The target, a DUF2513 domain-containing protein from Burkholderiaceae: MKRNMDLLRELMLKLEVLPVPTTTFRMIHGHEDEVRIDGYTVEEIDYHLSLLDQAGFIHAGGLDFGMGIDIGGTAFRGLTWAGHDFIDSVRSKDVWDQTKVAAAKVGGFTVDILVTAAKAYVQRKFTEFLSGPH

The starting design, a 65-residue minibinder: MSAREQRIIDLRELILGFQQYIERNEGTAKNHPDKEQRRVSRELLIKSKRRLRRAQRMLAETLAQ

In silico complex, binder last:
């Protein structure tokens, strides 16, 4: 299954506001109304939830807790610091679209490239705002 | 904290997570307006209940050590 960066961003936006108890985790699956995204299959969503954990963007807490239990879902505890940085960088659709264009020009859609491009774009806009357009 | 104590804490947390998922999704399996959503939820509930029982057995075994 190919990685879809638009799906990862949409999932992060949903997960950011998903209620999770402070002392535990929330077991989540791609079929649930609070997680599902129209236009994507449950299988695609569940796969991309696992990619968010692998990328270090969410705390899934080692889903088996070292116990060898297949939990059959994602044990979501919240966004990591890196996850917050990512979604804060690309929340704006304008920034996201420009980040994708920039990533395509350098021949890659890695998280590191997307975050770097998004931060650089926002920094450039801020500098232009303070100094006026040049 | 010992490895045994941490395992007990983790198993209790995992058990709670399965119980909360099951409680949250029993309504979906029965009452969700979309037929496919009801079907998927029923399948996952069966699996989650089986996984809950396994986690409870593992906790009992760990406590007995």

The binder laid two helices across a site made of loops and short strands. On the target, Phe25, Met27, Phe65, Met67, Ile69 and Ile71 formed a hydrophobic surface, with a polar rim that included Arg26, His31, Glu32, Asp33 and Arg77. All structures and binding effects here were computed, not measured. Each variant was compared with the baseline, the best design up to that point.

## Variant 1: R24K

Binder Arg24, on helix 1, lay against the like-charged target Arg26, hydrogen-bonded to the backbone of Met27 and formed a salt bridge with Glu32. Here R24K kept predicted binding steady, and it was not adopted. Lysine lost the backbone bond but paired with target Glu32 and Glu34, which may have compensated.

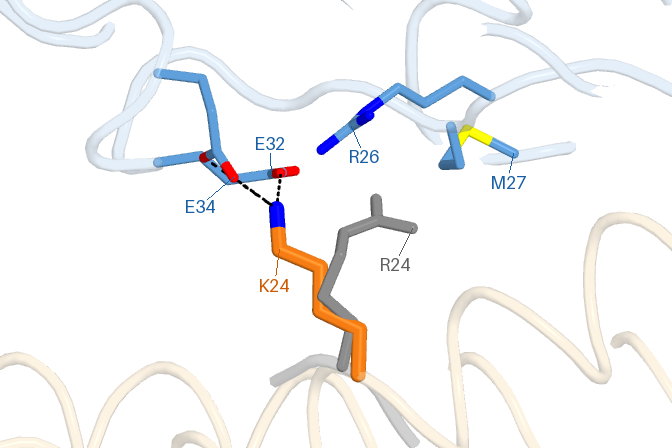
R24K near target Arg26, Met27, Glu32 and Glu34, with the old side chain gray, the new one orange and target residues blue. These views use one predicted model apiece and draw its polar contacts as dashes; some don't hold up in repeat predictions, and the text doesn't count them.

## Variant 2: G17A

Binder Gly17, on helix 1, only grazed target Phe25 and Met27. The short version for G17A: better predicted binding, and a new baseline. Alanine rested on Phe25, and binder Glu13 gained a backbone hydrogen bond to target Thr24. The methyl group probably filled a small gap while steadying the helix.

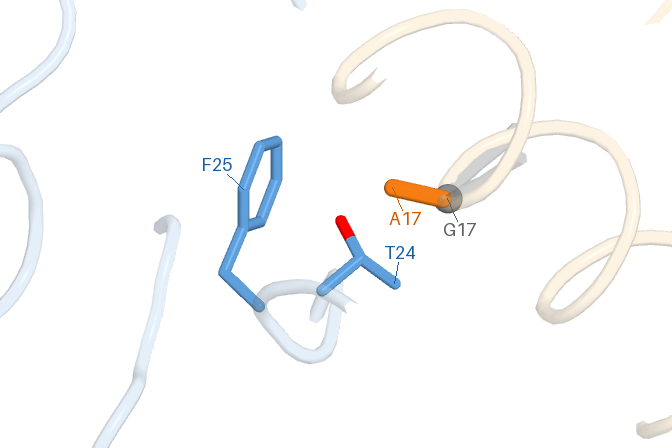
G17A with target Thr24 and Phe25.

## Variant 3: A55L

Binder Ala55, on helix 2, had no lasting contact with the target. My guess from the modelling was that A55L weakened binding, and the baseline stood. Leucine reached target Ile69, but binder Leu14 already touched that residue, so the added bulk may have crowded this corner.

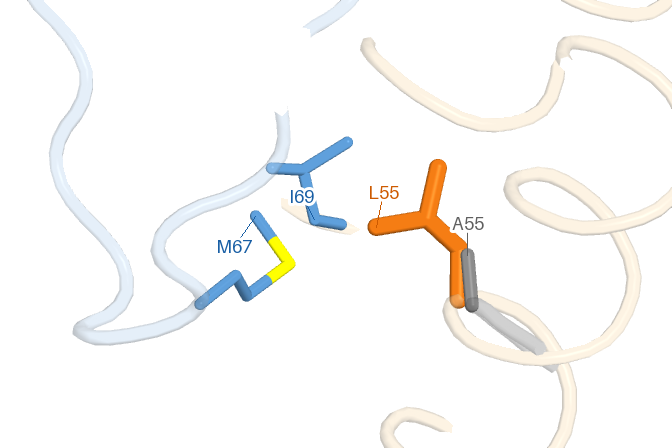
A55L with target Met67 and Ile69.

## Variant 4: R54N

Binder Arg54, on helix 2, just brushed target Gly68. With R54N in place, computed binding stayed level, so arginine remained. Asparagine found no regular partner, and there had apparently been little to lose.

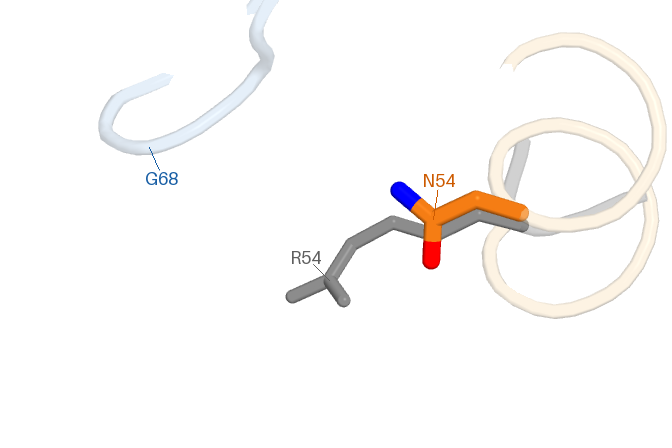
R54N with target Gly68.

## Variant 5: S41A

Binder Ser41, on helix 2, made marginal contact with target His31. The model suggested that S41A left affinity where it was, and serine was retained. Alanine made no consistent contact, while His31 traded a hydrogen bond with binder Tyr21 for one with binder Asn25, perhaps an even exchange.

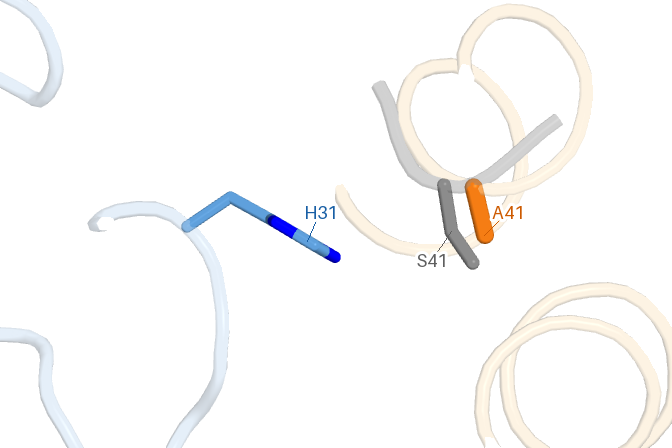
S41A with target His31.

## Variant 6: E13Q

Binder Glu13, on helix 1, lay against target Thr24 and Phe25, with a backbone hydrogen bond to Thr24 and a salt bridge to Arg77. E13Q on the target was a predicted wash and was not kept. Glutamine lost the packing but preserved the backbone bond and hydrogen-bonded to Arg77, suggesting that a neutral polar partner was enough.

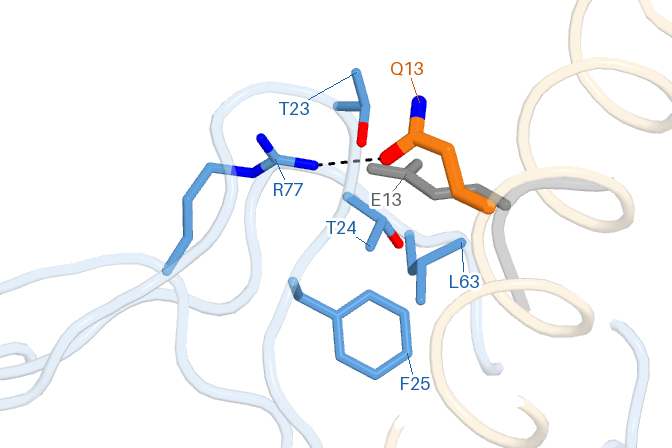
E13Q with target Thr24, Phe25 and Arg77.

## Variant 7: Q20V

Binder Gln20, on helix 1, skimmed target Pro21, Thr23 and Thr24. Here Q20V lowered predicted binding and was dropped. Valine had no settled contact, and binder Tyr21 lost its hydrogen bond to target His31 while gaining contact with Met27. Valine's poor helix propensity may have contributed, though the contacts gave no clear explanation.

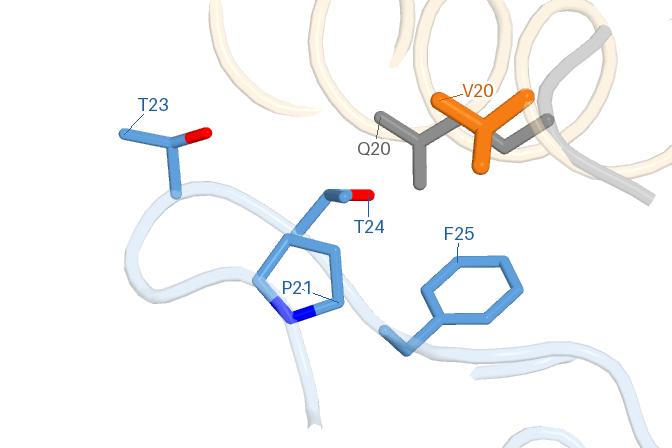
Q20V with target Pro21, Thr23, Thr24 and Phe25.

## Variant 8: F18D+R24D

On helix 1, binder Phe18 sat against target Met27 and Ile71, while binder Arg24 engaged target Arg26, Met27 and Glu32. The short version for F18D+R24D: far worse predicted binding, so neither was kept. The binder could no longer be placed reliably. A carboxylate on a hydrophobic surface and another near Glu32 were both plausible causes, but their effects could not be separated.

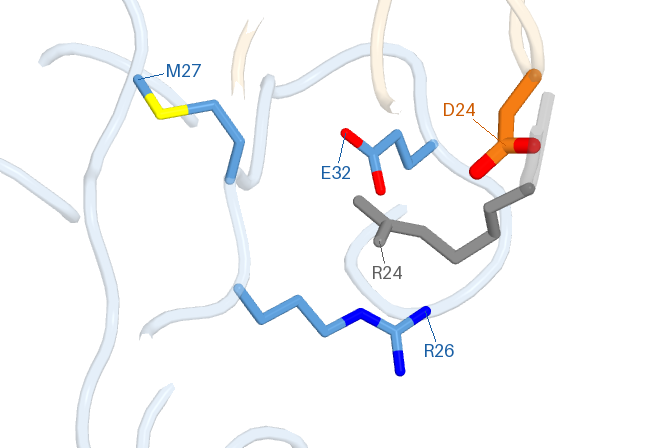
The R24D substitution with target Arg26, Met27 and Glu32.

## Variant 9: E13V

Binder Glu13 still spanned target Thr24, Phe25 and Arg77. My reading of the prediction was that E13V weakened binding, so glutamate stayed. Valine kept the packing on Thr24 and Phe25 but lost the backbone bond and salt bridge, and binder Leu16 came off Thr24. Since glutamine was tolerated, the polar interactions seemed to matter more than the charge itself.

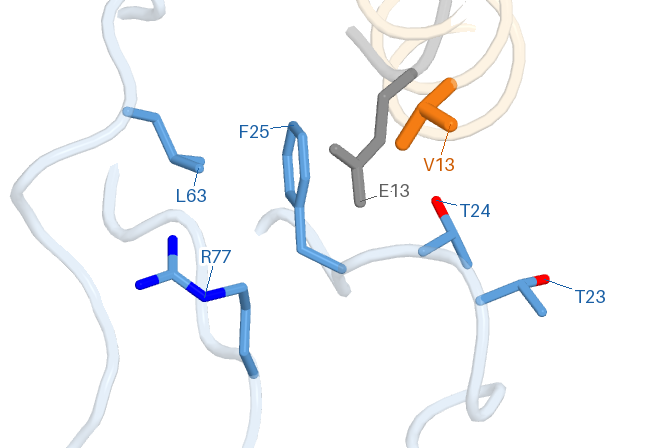
E13V with target Thr24, Phe25 and Arg77.

## Variant 10: R24W

This substitution put an indole where binder Arg24 linked target Glu32 and the Met27 backbone. With R24W in place, computed binding fell sharply, and the variant was discarded. No dependable bound arrangement emerged. Tryptophan could not supply the salt bridge and may have been too bulky beside target Arg26.

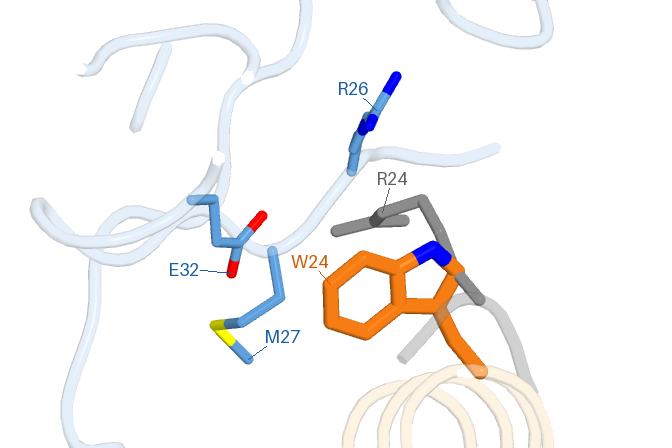
R24W with target Arg26, Met27 and Glu32.

## Variant 11: R24Q

Binder Arg24, the partner of target Glu32, was next replaced by a neutral, polar side chain. The model suggested that R24Q left affinity much lower than before, and arginine stayed. The complex was too uncertain to read contacts from. Only lysine had held up at this position, which pointed to a need for positive charge.

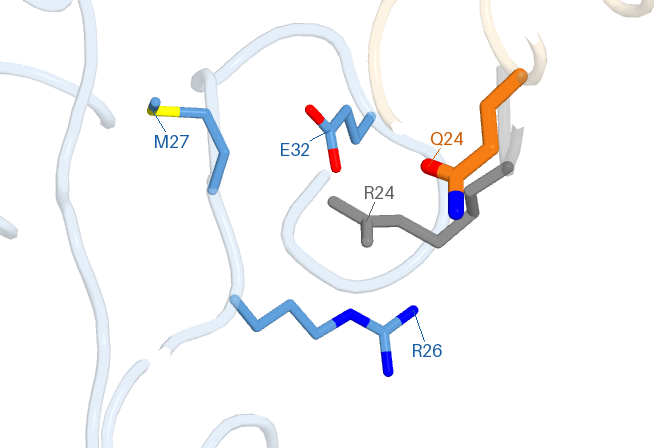
R24Q with target Arg26, Met27 and Glu32.

## Variant 12: R54Q

Binder Arg54 had only its glancing contact with target Gly68. R54Q on the target came out as a computed wash, leaving the baseline unchanged. Like asparagine, glutamine made no persistent contact, so this position probably contributed little in that baseline.

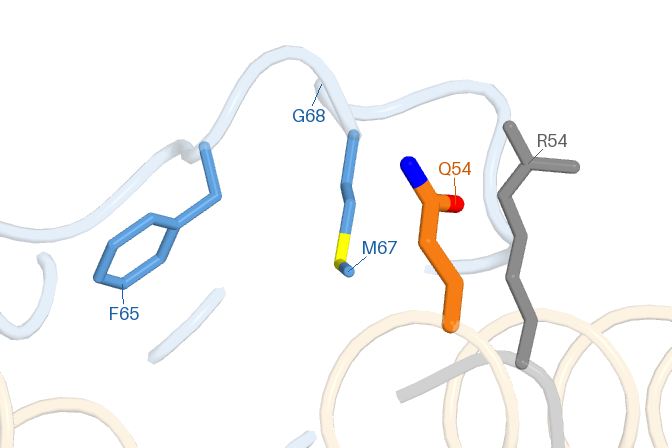
R54Q with target Phe65, Met67 and Gly68.

## Variant 13: Q37Y

Binder Gln37, on helix 2, leaned on target Arg36 and hydrogen-bonded to it, to Asp33 and to the His31 backbone. Here Q37Y lowered predicted binding and was set aside. Tyrosine lay against His31 and Arg36 but kept only the hydrogen bond to Arg36. The ring apparently could not replace a compact amide that both donates and accepts hydrogen bonds.

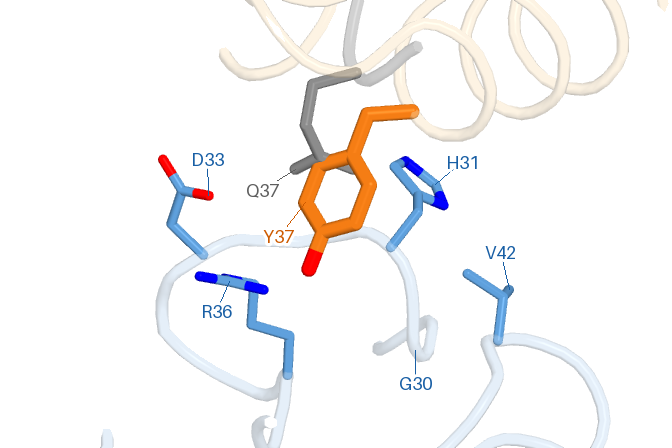
Q37Y with target His31, Asp33 and Arg36.

## Variant 14: L14A+A55L

Binder Leu14, on helix 1, touched target Phe65, Ile69 and Ile71, while binder Ala55, on helix 2, had no regular partner. The short version for L14A+A55L: better expected binding, and both entered the baseline.

Ala14 sat against target Phe25 and Phe65, and Leu55 against Phe65 and Met67. Binder Leu11 also gained target Phe65, and binder Phe18 gained Met67. Meanwhile binder Met58 left target Ile69, and binder Arg51 released Ile71 and the Asp70 backbone. Because A55L alone had been unfavorable, I inferred that trimming position 14 made room for the leucine and let the target loop repack. L14A was never tested alone.

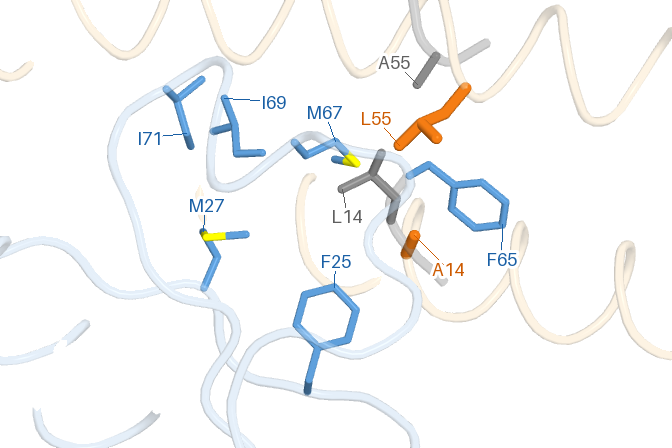
L14A+A55L with target Phe25, Phe65, Met67, Ile69 and Ile71.

## Variant 15: N25L+L44Y

Binder Asn25, on helix 1, scarcely reached target His31, while binder Leu44, on helix 2, contacted target His29, His31 and Ile71. My guess from the model was that N25L+L44Y left binding unchanged, and the pair was not carried forward. Leu25 remained peripheral, and Tyr44 kept both histidines but lost Ile71. Some packing elsewhere also went, including binder Phe18 on target Met67, so the larger side chains seemed to offer no net benefit.

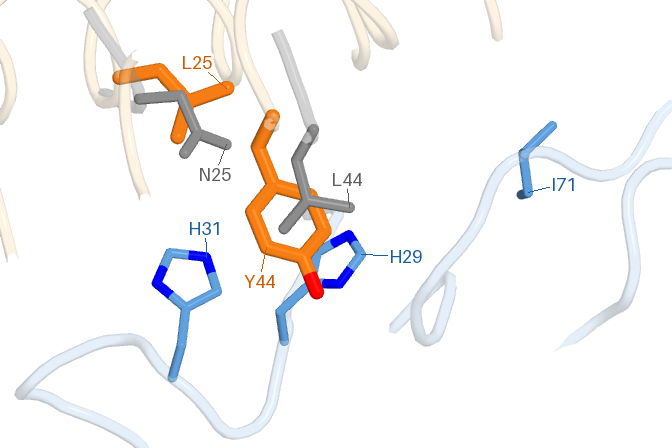
N25L+L44Y with target His29, His31 and Ile71.

## Variant 16: R51V

Binder Arg51, on helix 2, now lay along target Met67 and Asp70, with a salt bridge to Asp70 and a hydrogen bond to the Phe65 backbone. With R51V in place, predicted binding rose, making this the baseline. Valine gave up those polar bonds and nestled against target Met67 and Ile71. Binder Phe18 shifted from target Met67 to Leu63, binder Tyr21 left Ile71 and hydrogen-bonded to the Gly72 backbone, and binder Leu44 also reached Gly72. A compact nonpolar side chain probably suited this hydrophobic loop better than a long charged one.

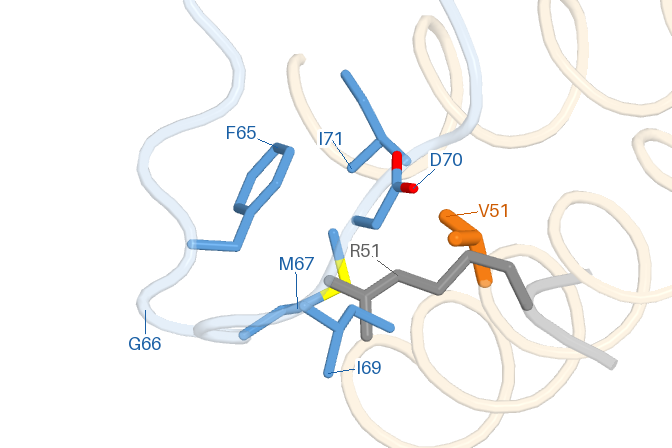
R51V with target Phe65, Met67, Asp70 and Ile71.

## The resulting design

The best design carried L14A+G17A+R51V+A55L. It was predicted to bind far better than the start, with a confidently modelled interface.

Its sequence: MSAREQRIIDLREAILAFQQYIERNEGTAKNHPDKEQRRVSRELLIKSKRVLRRLQRMLAETLAQ

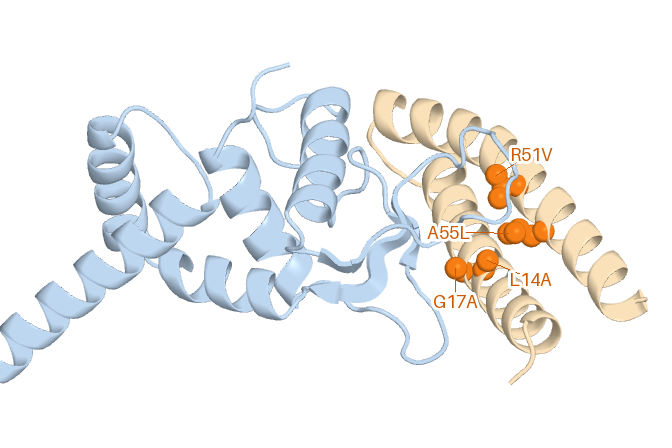
The whole final complex, with the target pale blue, the binder pale orange and side chains that differ from the start as orange spheres.

## What the target wants

The predictions favored a closely fitted hydrophobic center. Alanines at binder positions 14 and 17 faced target Phe25, while binder Val51 and Leu55 met the target loop bearing Phe65, Met67 and Ile71. Leucine at 55 was favored only alongside alanine at 14. Binder Phe18 and Tyr21 covered target Met27, though neither was varied alone.

Around that center, the predictions favored arginine or lysine at binder position 24 for target Glu32, glutamate or glutamine at 13 for target Arg77, and glutamine at 37 for target His31 and Asp33. Binder positions 25, 41, 44 and 54 tolerated the substitutions tried. The changes to avoid were valine at 13 or 20, tyrosine at 37, leucines at both 14 and 55, and above all loss of the positive charge at 24.